Side-chain substitutions in a minibinder against PqqA binding protein

The target was PqqA binding protein from Alphaproteobacteria: MSRPDAFRPARSGPPDLDESSVPSFPRGVRLRHDEARNQWVVLAPERAFVPDEIALEILRLVDGEATLAGIIDTLAARYAAPREEIAADVLGMVDDLAGKGALRG

The starting design was a minibinder of 86 residues: GIEEKKQKILNALDLIDKGELPAFAIFANEEKDYLLNILISAEGTYRLEIEDDDGNILVIEEFDINDPEGLKKAKEEAIKLFEEYQ

Here is the predicted structure of the unmutated complex.
């Protein structure tokens, strides 16, 4: 039985991220330090948001070279936490950030 | 359009000055090949930058935040730069 017409495929944007993905900042998007407020800010044209502490940890590791696997390994070691828990958190956070236009893979 | 973005630039400078936004904002021209970066620098200036597609900073202008005319000058220059780099 084919899927109902109400079925909606995943977003037609970039493909789903997995651990082999190499995240990067989209064009015009960057992480910058707001010196006047002493905080880190994700900047995009006409938009800015302040990432929370966990998002910032992930964003600081995004360099267009590291895979998500590498980022997960780094954070798992840094926090001495089960890798599968870190992986779930990172993949979920990166997916959320990608939905906001803050990252791409 | 361009006139709507100019108003957003002026509003952003006001809100940045009031502390109601992060002290860093960026605006793209229509073709999206230039960015106007607006920030308060560590040295206490309103700093305006034009950045190209490759990340090169083509123009830097700074106005002392302690100059009573500093915000006005920054606004006028931001609009001039935004118009120039369309």
């Amino acid at each position: 039985m084919s899927r109902p017409d109400a079925f909606r495929p995943a977003r037609s944007g970039p493909p789903d991220l997995d651990e082999s993905s190499v995240p990067s900042f989209p064009r015009g998007v960057r992480l910058r330090h707001d010196e006047a407020r002493n905080q880190w800010v994700v900047l995009a044209p006409e938009r800015a948001f302040v990432p929370d502490e966990i998002a910032l940890e992930i964003l600081r590791l995004v360099d267009g070279e590291a895979t998500l696997a590498g980022i997960i390994d780094t954070l798992a070691a840094r926090y001495a936490a089960p890798r599968e828990e870190i992986a779930a958190d990172v993949l979920g956070m990166v997916d959320d950030l990608a939905g906001k236009g803050a990252l791409r893979g | 359009g361009i006139e709507e973005k100019k108003q957003k630039i002026l509003n952003a400078l006001d809100l940045i000055d009031k502390g109601e936004l992060p002290a860093f904002a960026i605006f793209a021209n229509e073709e999206k090949d230039y960015l106007l970066n607006i920030l308060i620098s560590a040295e206490g200036t309103y700093r305006l930058e034009i950045e190209d597609d490759d990340g090169n900073i083509l123009v830097i202008e700074e106005f002392d935040i302690n100059d009573p005319e500093g915000l006005k000058k920054a606004k006028e220059e931001a609009i001039k730069l935004f118009e120039e780099y369309q």

All structures and outcomes described here are a structural model's predictions, plausible but untested by experiment.

The site combined target strands, which carried the nonpolar V41 and L43 and the basic R30 and R32, with loops that presented R27, E35, A36, R37, P45 and E46. In the starting design, the binder's first strand and the loop before it covered the nonpolar residues, while binder K8, E51 and D53 formed salt bridges with target E46, R30 and R27, respectively. Each candidate was built from the best design so far, the incumbent, and compared with it.

The first candidate carried Q7E in the binder's first helix, where the glutamine had no lasting contact with the target. When Q7E was modeled, the complex was essentially unaffected, and the starting design remained the incumbent. The glutamate found no steady partner either, so its charge probably lay too far from the target to matter.

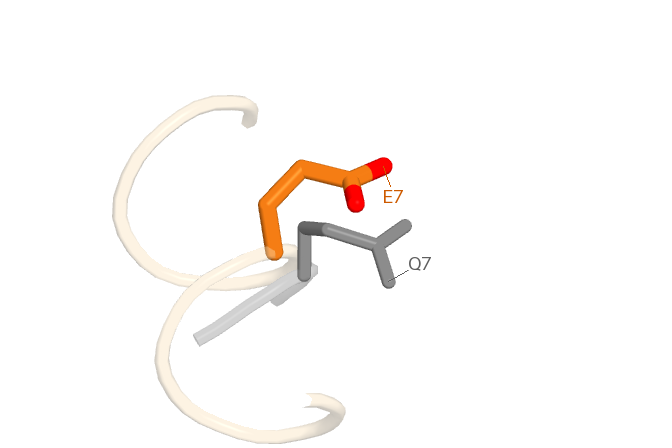
Binder substitution Q7E, with the old side chain in gray and the new one in orange; target residues, blue in close-ups, are too distant to appear here. Throughout, dashed lines are the polar contacts of just the one model drawn; the text counts only contacts that most of the models share.

One position along the helix, K8Y replaced the lysine that paired with target E46. On evaluation, this candidate was predicted to bind more weakly than the incumbent. The tyrosine made no steady contact, and binder K5 formed a salt bridge with target E46 instead. A neutral ring cannot supply a positive charge, and the substitute lysine apparently did not make up the difference.

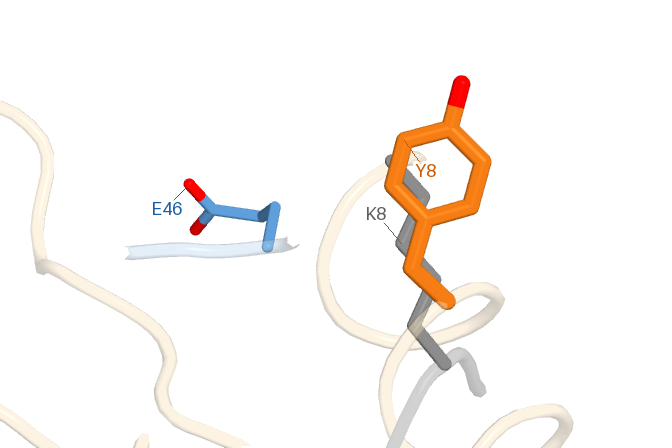
Binder substitution K8Y, shown with target E46.

Farther along the same helix, I16Q put a polar amide in place of an isoleucine whose backbone hydrogen-bonded to target R37. The variant was predicted to bind far worse and was dropped. The model could not place it reliably on the target, leaving no new contacts to interpret. Glutamine has the same backbone atoms to offer, so the isoleucine side chain may have mattered by holding this part of the binder in shape.

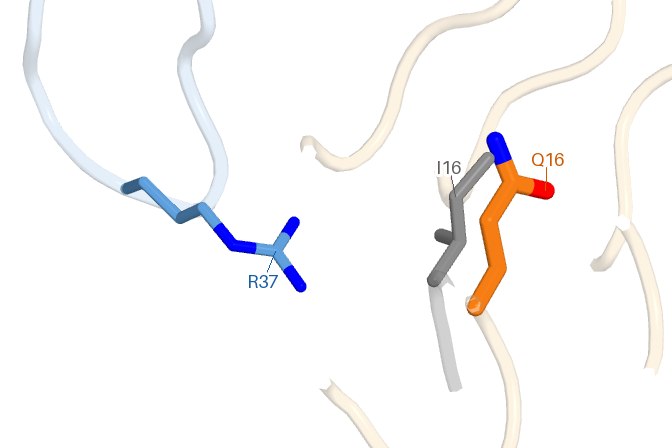
Binder substitution I16Q, shown with target R37.

The next candidate combined P22Y, I26W and K32Y. Binder P22, in a loop, rested on target V41, and K32, in another loop, grazed target R27. Binder I26, in the first strand, lay against target L43, A44 and P45 and shared a backbone hydrogen bond with E46. Were the binder to take on all three, the predicted result would be a loss of binding, so none was kept.

In this candidate, Y22 lay against target R37 and V50, W26 against target E46, and Y32 made a backbone hydrogen bond to target R27. The whole binder shifted: its F24 met target E46, and its A25 covered target L43 and paired backbones with E46. Backbone hydrogen bonds from binder I16 and L21 to target R37, and from binder A23 to target D34, disappeared. The added bulk may have forced the move, but no single substitution could be blamed.

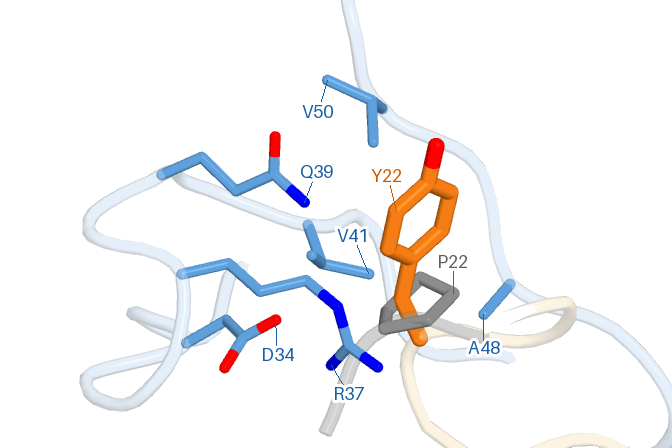
Binder substitution P22Y, shown with target D34, R37, Q39, V41, A48 and V50.

Another candidate combined I26M, F27R and D33A. Binder I26 lay along target L43 to E46, its neighbor F27 leaned on target E46, and D33, in the binder's second strand, had no steady partner. Introduced together, these substitutions were a predicted improvement for binding, and the candidate became the incumbent.

Binder M26 now lay against target E46, the binder's new R27 brushed target R27 and P45, and binder A33 just reached target R27. The pose shifted again, bringing binder F24 onto target E46 and binder A25 onto target L43, with A25 taking over the backbone pairing to E46. The backbone hydrogen bonds of binder I16, L21 and A23 were lost. Since the previous candidate had made the same trade and fared worse, that trade alone did not explain the gain. Flexible side chains may have suited the shifted pose, or removing the aspartate may have helped, but this candidate could not separate those effects.

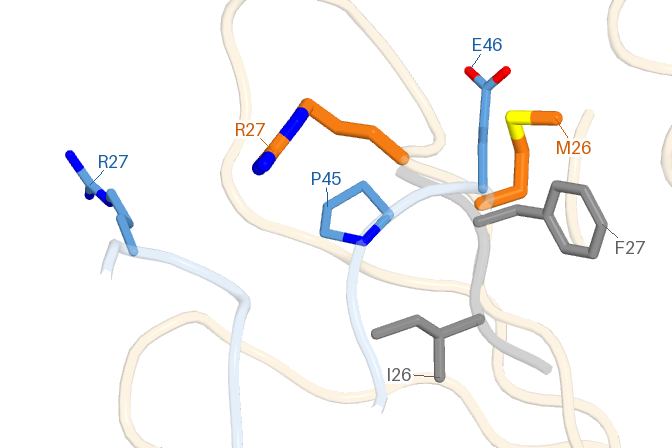
Binder substitutions I26M and F27R, with the old binder laid onto the new pose, shown with target R27, P45 and E46.

A25Y, A42F and E49W then put aromatic rings at three contact positions. Binder A25 touched target L43 and paired with the backbone of E46, loop residue A42 rested on target E35, and E49, in the binder's third strand, formed a salt bridge with target R32. When assessed, the candidate was predicted to underperform the incumbent by a wide margin and was discarded. No reliable pose emerged. Crowding the backbone pairing and removing a salt bridge were both plausible causes, though neither was tested alone.

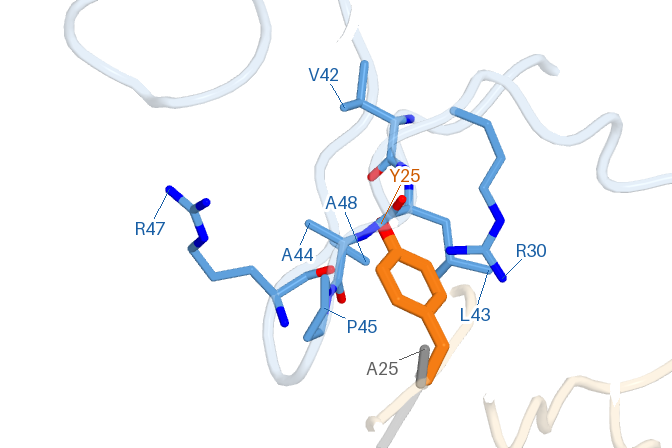
Binder substitution A25Y, with the variant laid onto the earlier design's pose, shown with target R30, V42, L43, A44, P45, R47 and A48.

I40M changed a residue of the binder's second strand that rested on target A36. When it was modeled, the complex was about as stable as before, and the incumbent stood. Methionine lay against the same alanine, which suggested that either nonpolar side chain could serve at this small contact.

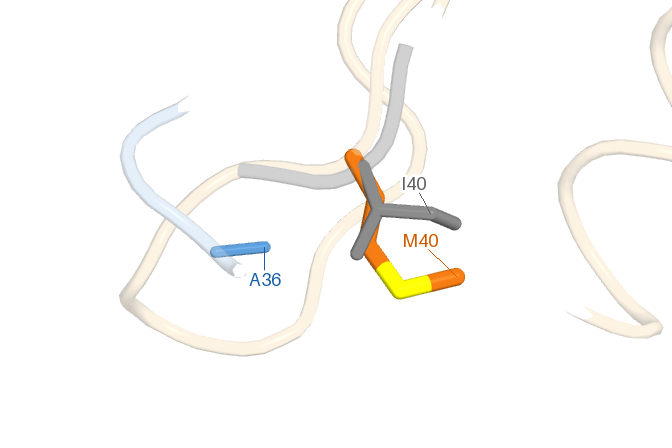
Binder substitution I40M, shown with target A36.

Next door, L39F replaced a leucine that lay against target R32. Evaluation predicted weaker binding than the incumbent's, so the leucine stayed. Phenylalanine still touched target R32, but binder I40 lost its contact with target A36, and binder R47 no longer sat close to target R32. Separating two positive charges should, if anything, help, so the likelier cost was a larger, stiffer side chain disturbing the local fit.

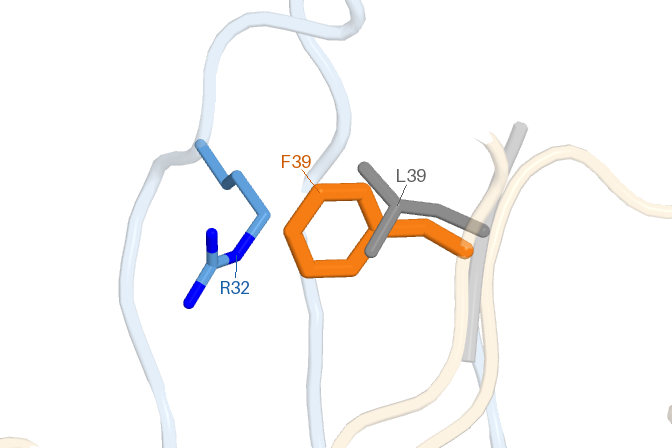
Binder substitution L39F, shown with target R32.

A23W, F24W and L39W were introduced together. In the incumbent, loop residue A23 only grazed target L43 and A48, while binder F24 lay against target E46 and binder L39 against target R32. This variant was computed to bind far worse and was dropped. The model found no dependable placement for it. Three tryptophans may have been more than the interface could accommodate, but the result did not show how any one position would respond alone.

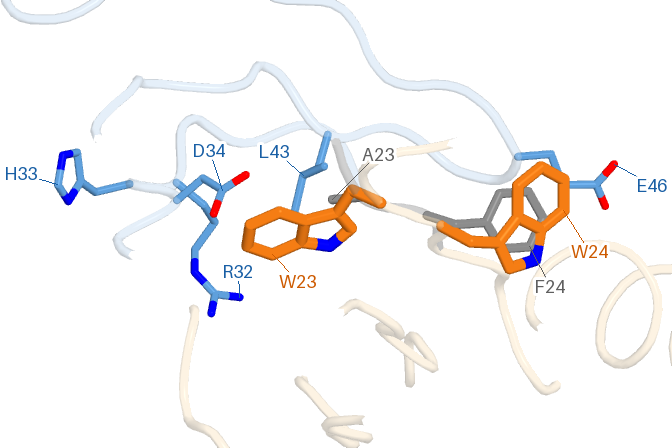
Binder substitutions A23W and F24W, shown with target R32, H33, D34, L43 and E46.

M26I restored the starting residue where the incumbent's methionine touched target E46. Were the binder to take it on, the expected result would be no real change in binding, so M26 was retained. Isoleucine touched target E46 too, and binder R27 settled more fully against target P45. Methionine was therefore probably not essential to the earlier gain, which more likely came from F27R, D33A or both. Reverting one member of a group is a useful way to test its share of the credit.

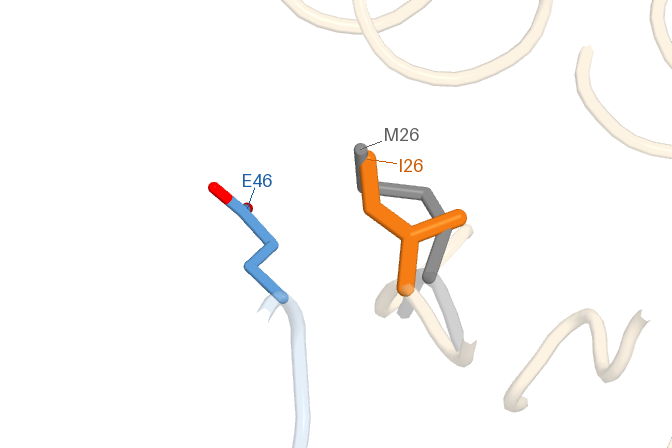
Binder substitution M26I, shown with target E46.

N66K added a positive charge in a binder loop where the asparagine had no steady contact with the target. In the model, it was a neutral change for binding and was not carried forward. The lysine also went without a partner, consistent with a position outside the interface.

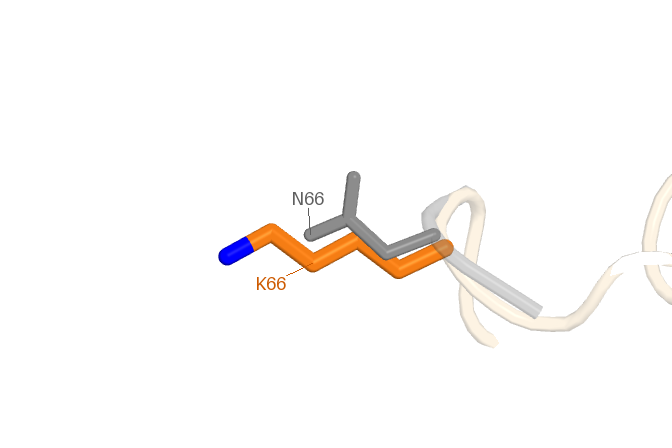
Binder substitution N66K, with no target residue near enough to be drawn.

P22A replaced the loop proline that rested on target V41. On assessment, the candidate fell short of the incumbent in predicted binding and was set aside. Alanine made only glancing contact with target D34, R37, Q39 and V41. Proline offers a compact nonpolar ring and also restricts the backbone, so the substitution may have cost both packing and loop rigidity.

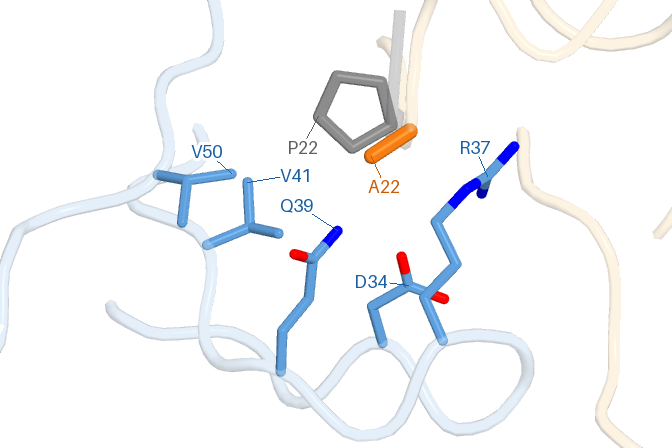
Binder substitution P22A, shown with target D34, R37, Q39, V41 and V50.

A42D changed the loop alanine that sat against target E35. When it was modeled, the complex was destabilized, and the alanine was kept. Aspartate maintained the contact but brought its negative charge close to that of the glutamate. Repulsion between the two carboxylates was the likely reason.

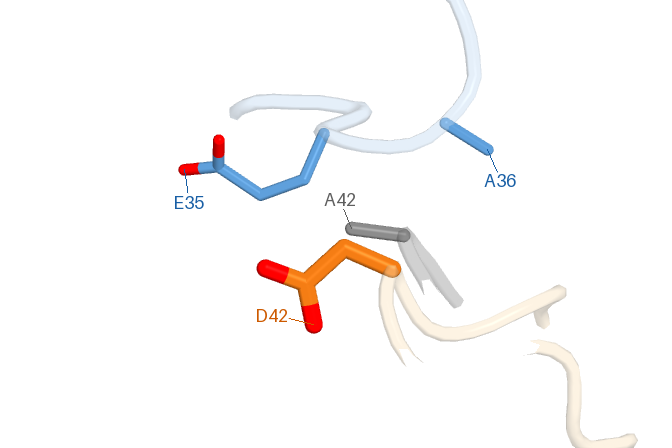
Binder substitution A42D, shown with target E35 and A36.

F24R put a basic side chain in the binder's first strand, where phenylalanine lay against target E46. Once evaluated, this candidate was predicted to bind far more weakly than the incumbent and was rejected. Arginine still touched target E46 and hydrogen-bonded to its backbone, but formed no salt bridge. These contacts did not explain so large a loss. The ring may have provided a nonpolar fit that a flexible, charged side chain could not reproduce.

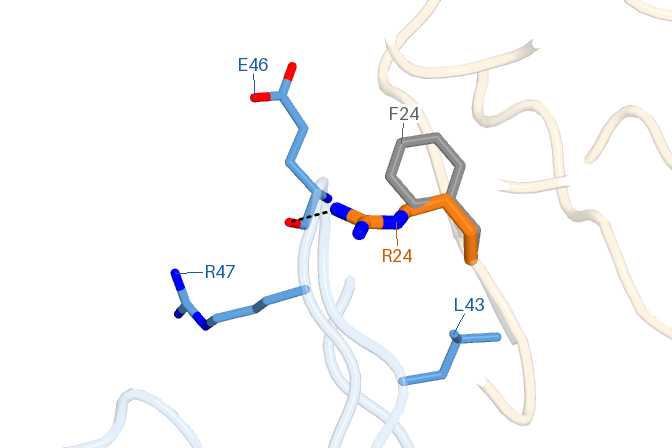
Binder substitution F24R, shown with target L43, E46 and R47.

I40L exchanged the isoleucine resting on target A36 for its isomer. The variant brought neither gain nor loss in predicted binding, and the incumbent stayed. Leucine only brushed target A36. Taken with I40M, this suggested that close contact there contributed little.

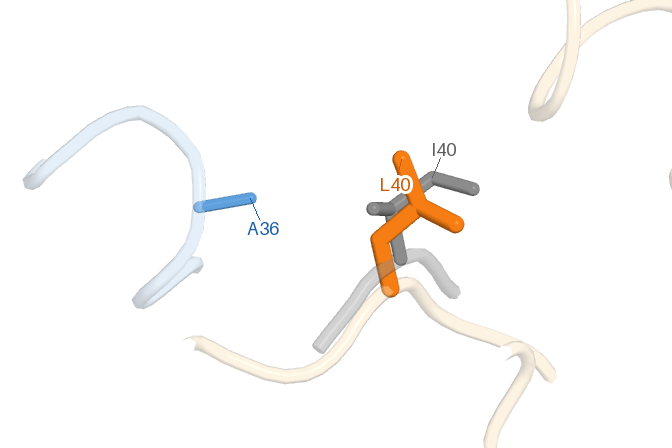
Binder substitution I40L, shown with target A36.

A23M lengthened the loop residue that only grazed target L43 and A48. Were the binder to take it on, the predicted result would be an improvement in binding, and so this candidate became the incumbent. Methionine lay across target R32, D34, V41 and L43, while binder I40 lost its contact with target A36. The unbranched, flexible chain probably filled space that alanine had left empty. Tryptophan may have been too bulky or rigid for that space, although it had been tried only alongside other substitutions.

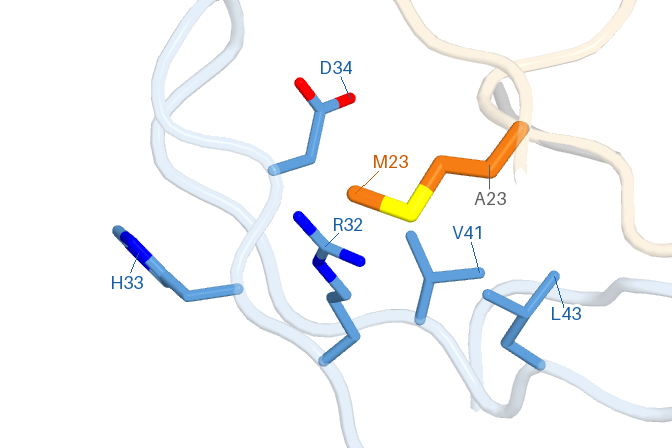
Binder substitution A23M, shown with target R32, H33, D34, V41 and L43.

The best design overall carried A23M, I26M, F27R and D33A. It was predicted to bind far better than the starting design, and its interface was modeled with confidence. Its sequence was: GIEEKKQKILNALDLIDKGELPMFAMRANEEKAYLLNILISAEGTYRLEIEDDDGNILVIEEFDINDPEGLKKAKEEAIKLFEEYQ

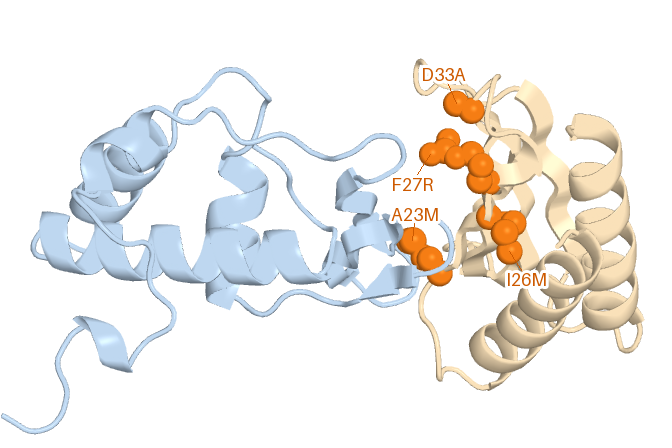
The whole final complex, with the target in pale blue, the binder in pale orange and the side chains changed by A23M, I26M, F27R and D33A as orange spheres.

Against this target, the predictions favored an interface centered on binder positions 22 to 26. That meant proline at 22 against target V41, a long, flexible nonpolar side chain at 23 reaching target V41 and L43, and phenylalanine at 24 against target E46. Alanine at 25 held the backbone pairing with target E46, and either methionine or isoleucine served at 26. Arginine at 27 and alanine at 33 belonged to the favored combination, though their separate contributions were unresolved.

Around that center, the predictions favored lysine at binder position 8 for target E46, leucine at 39 against target R32 and a small, uncharged residue at 42 beside target E35. The best design also paired its acidic E49, E51 and D53 with target R32, R30 and R27, although none of those pairs was tested alone. Binder positions 7, 40 and 66 tolerated the substitutions tried. The predictions argued against glutamine in place of I16, arginine at 24, an acid facing target E35, and adding several large aromatic side chains at once.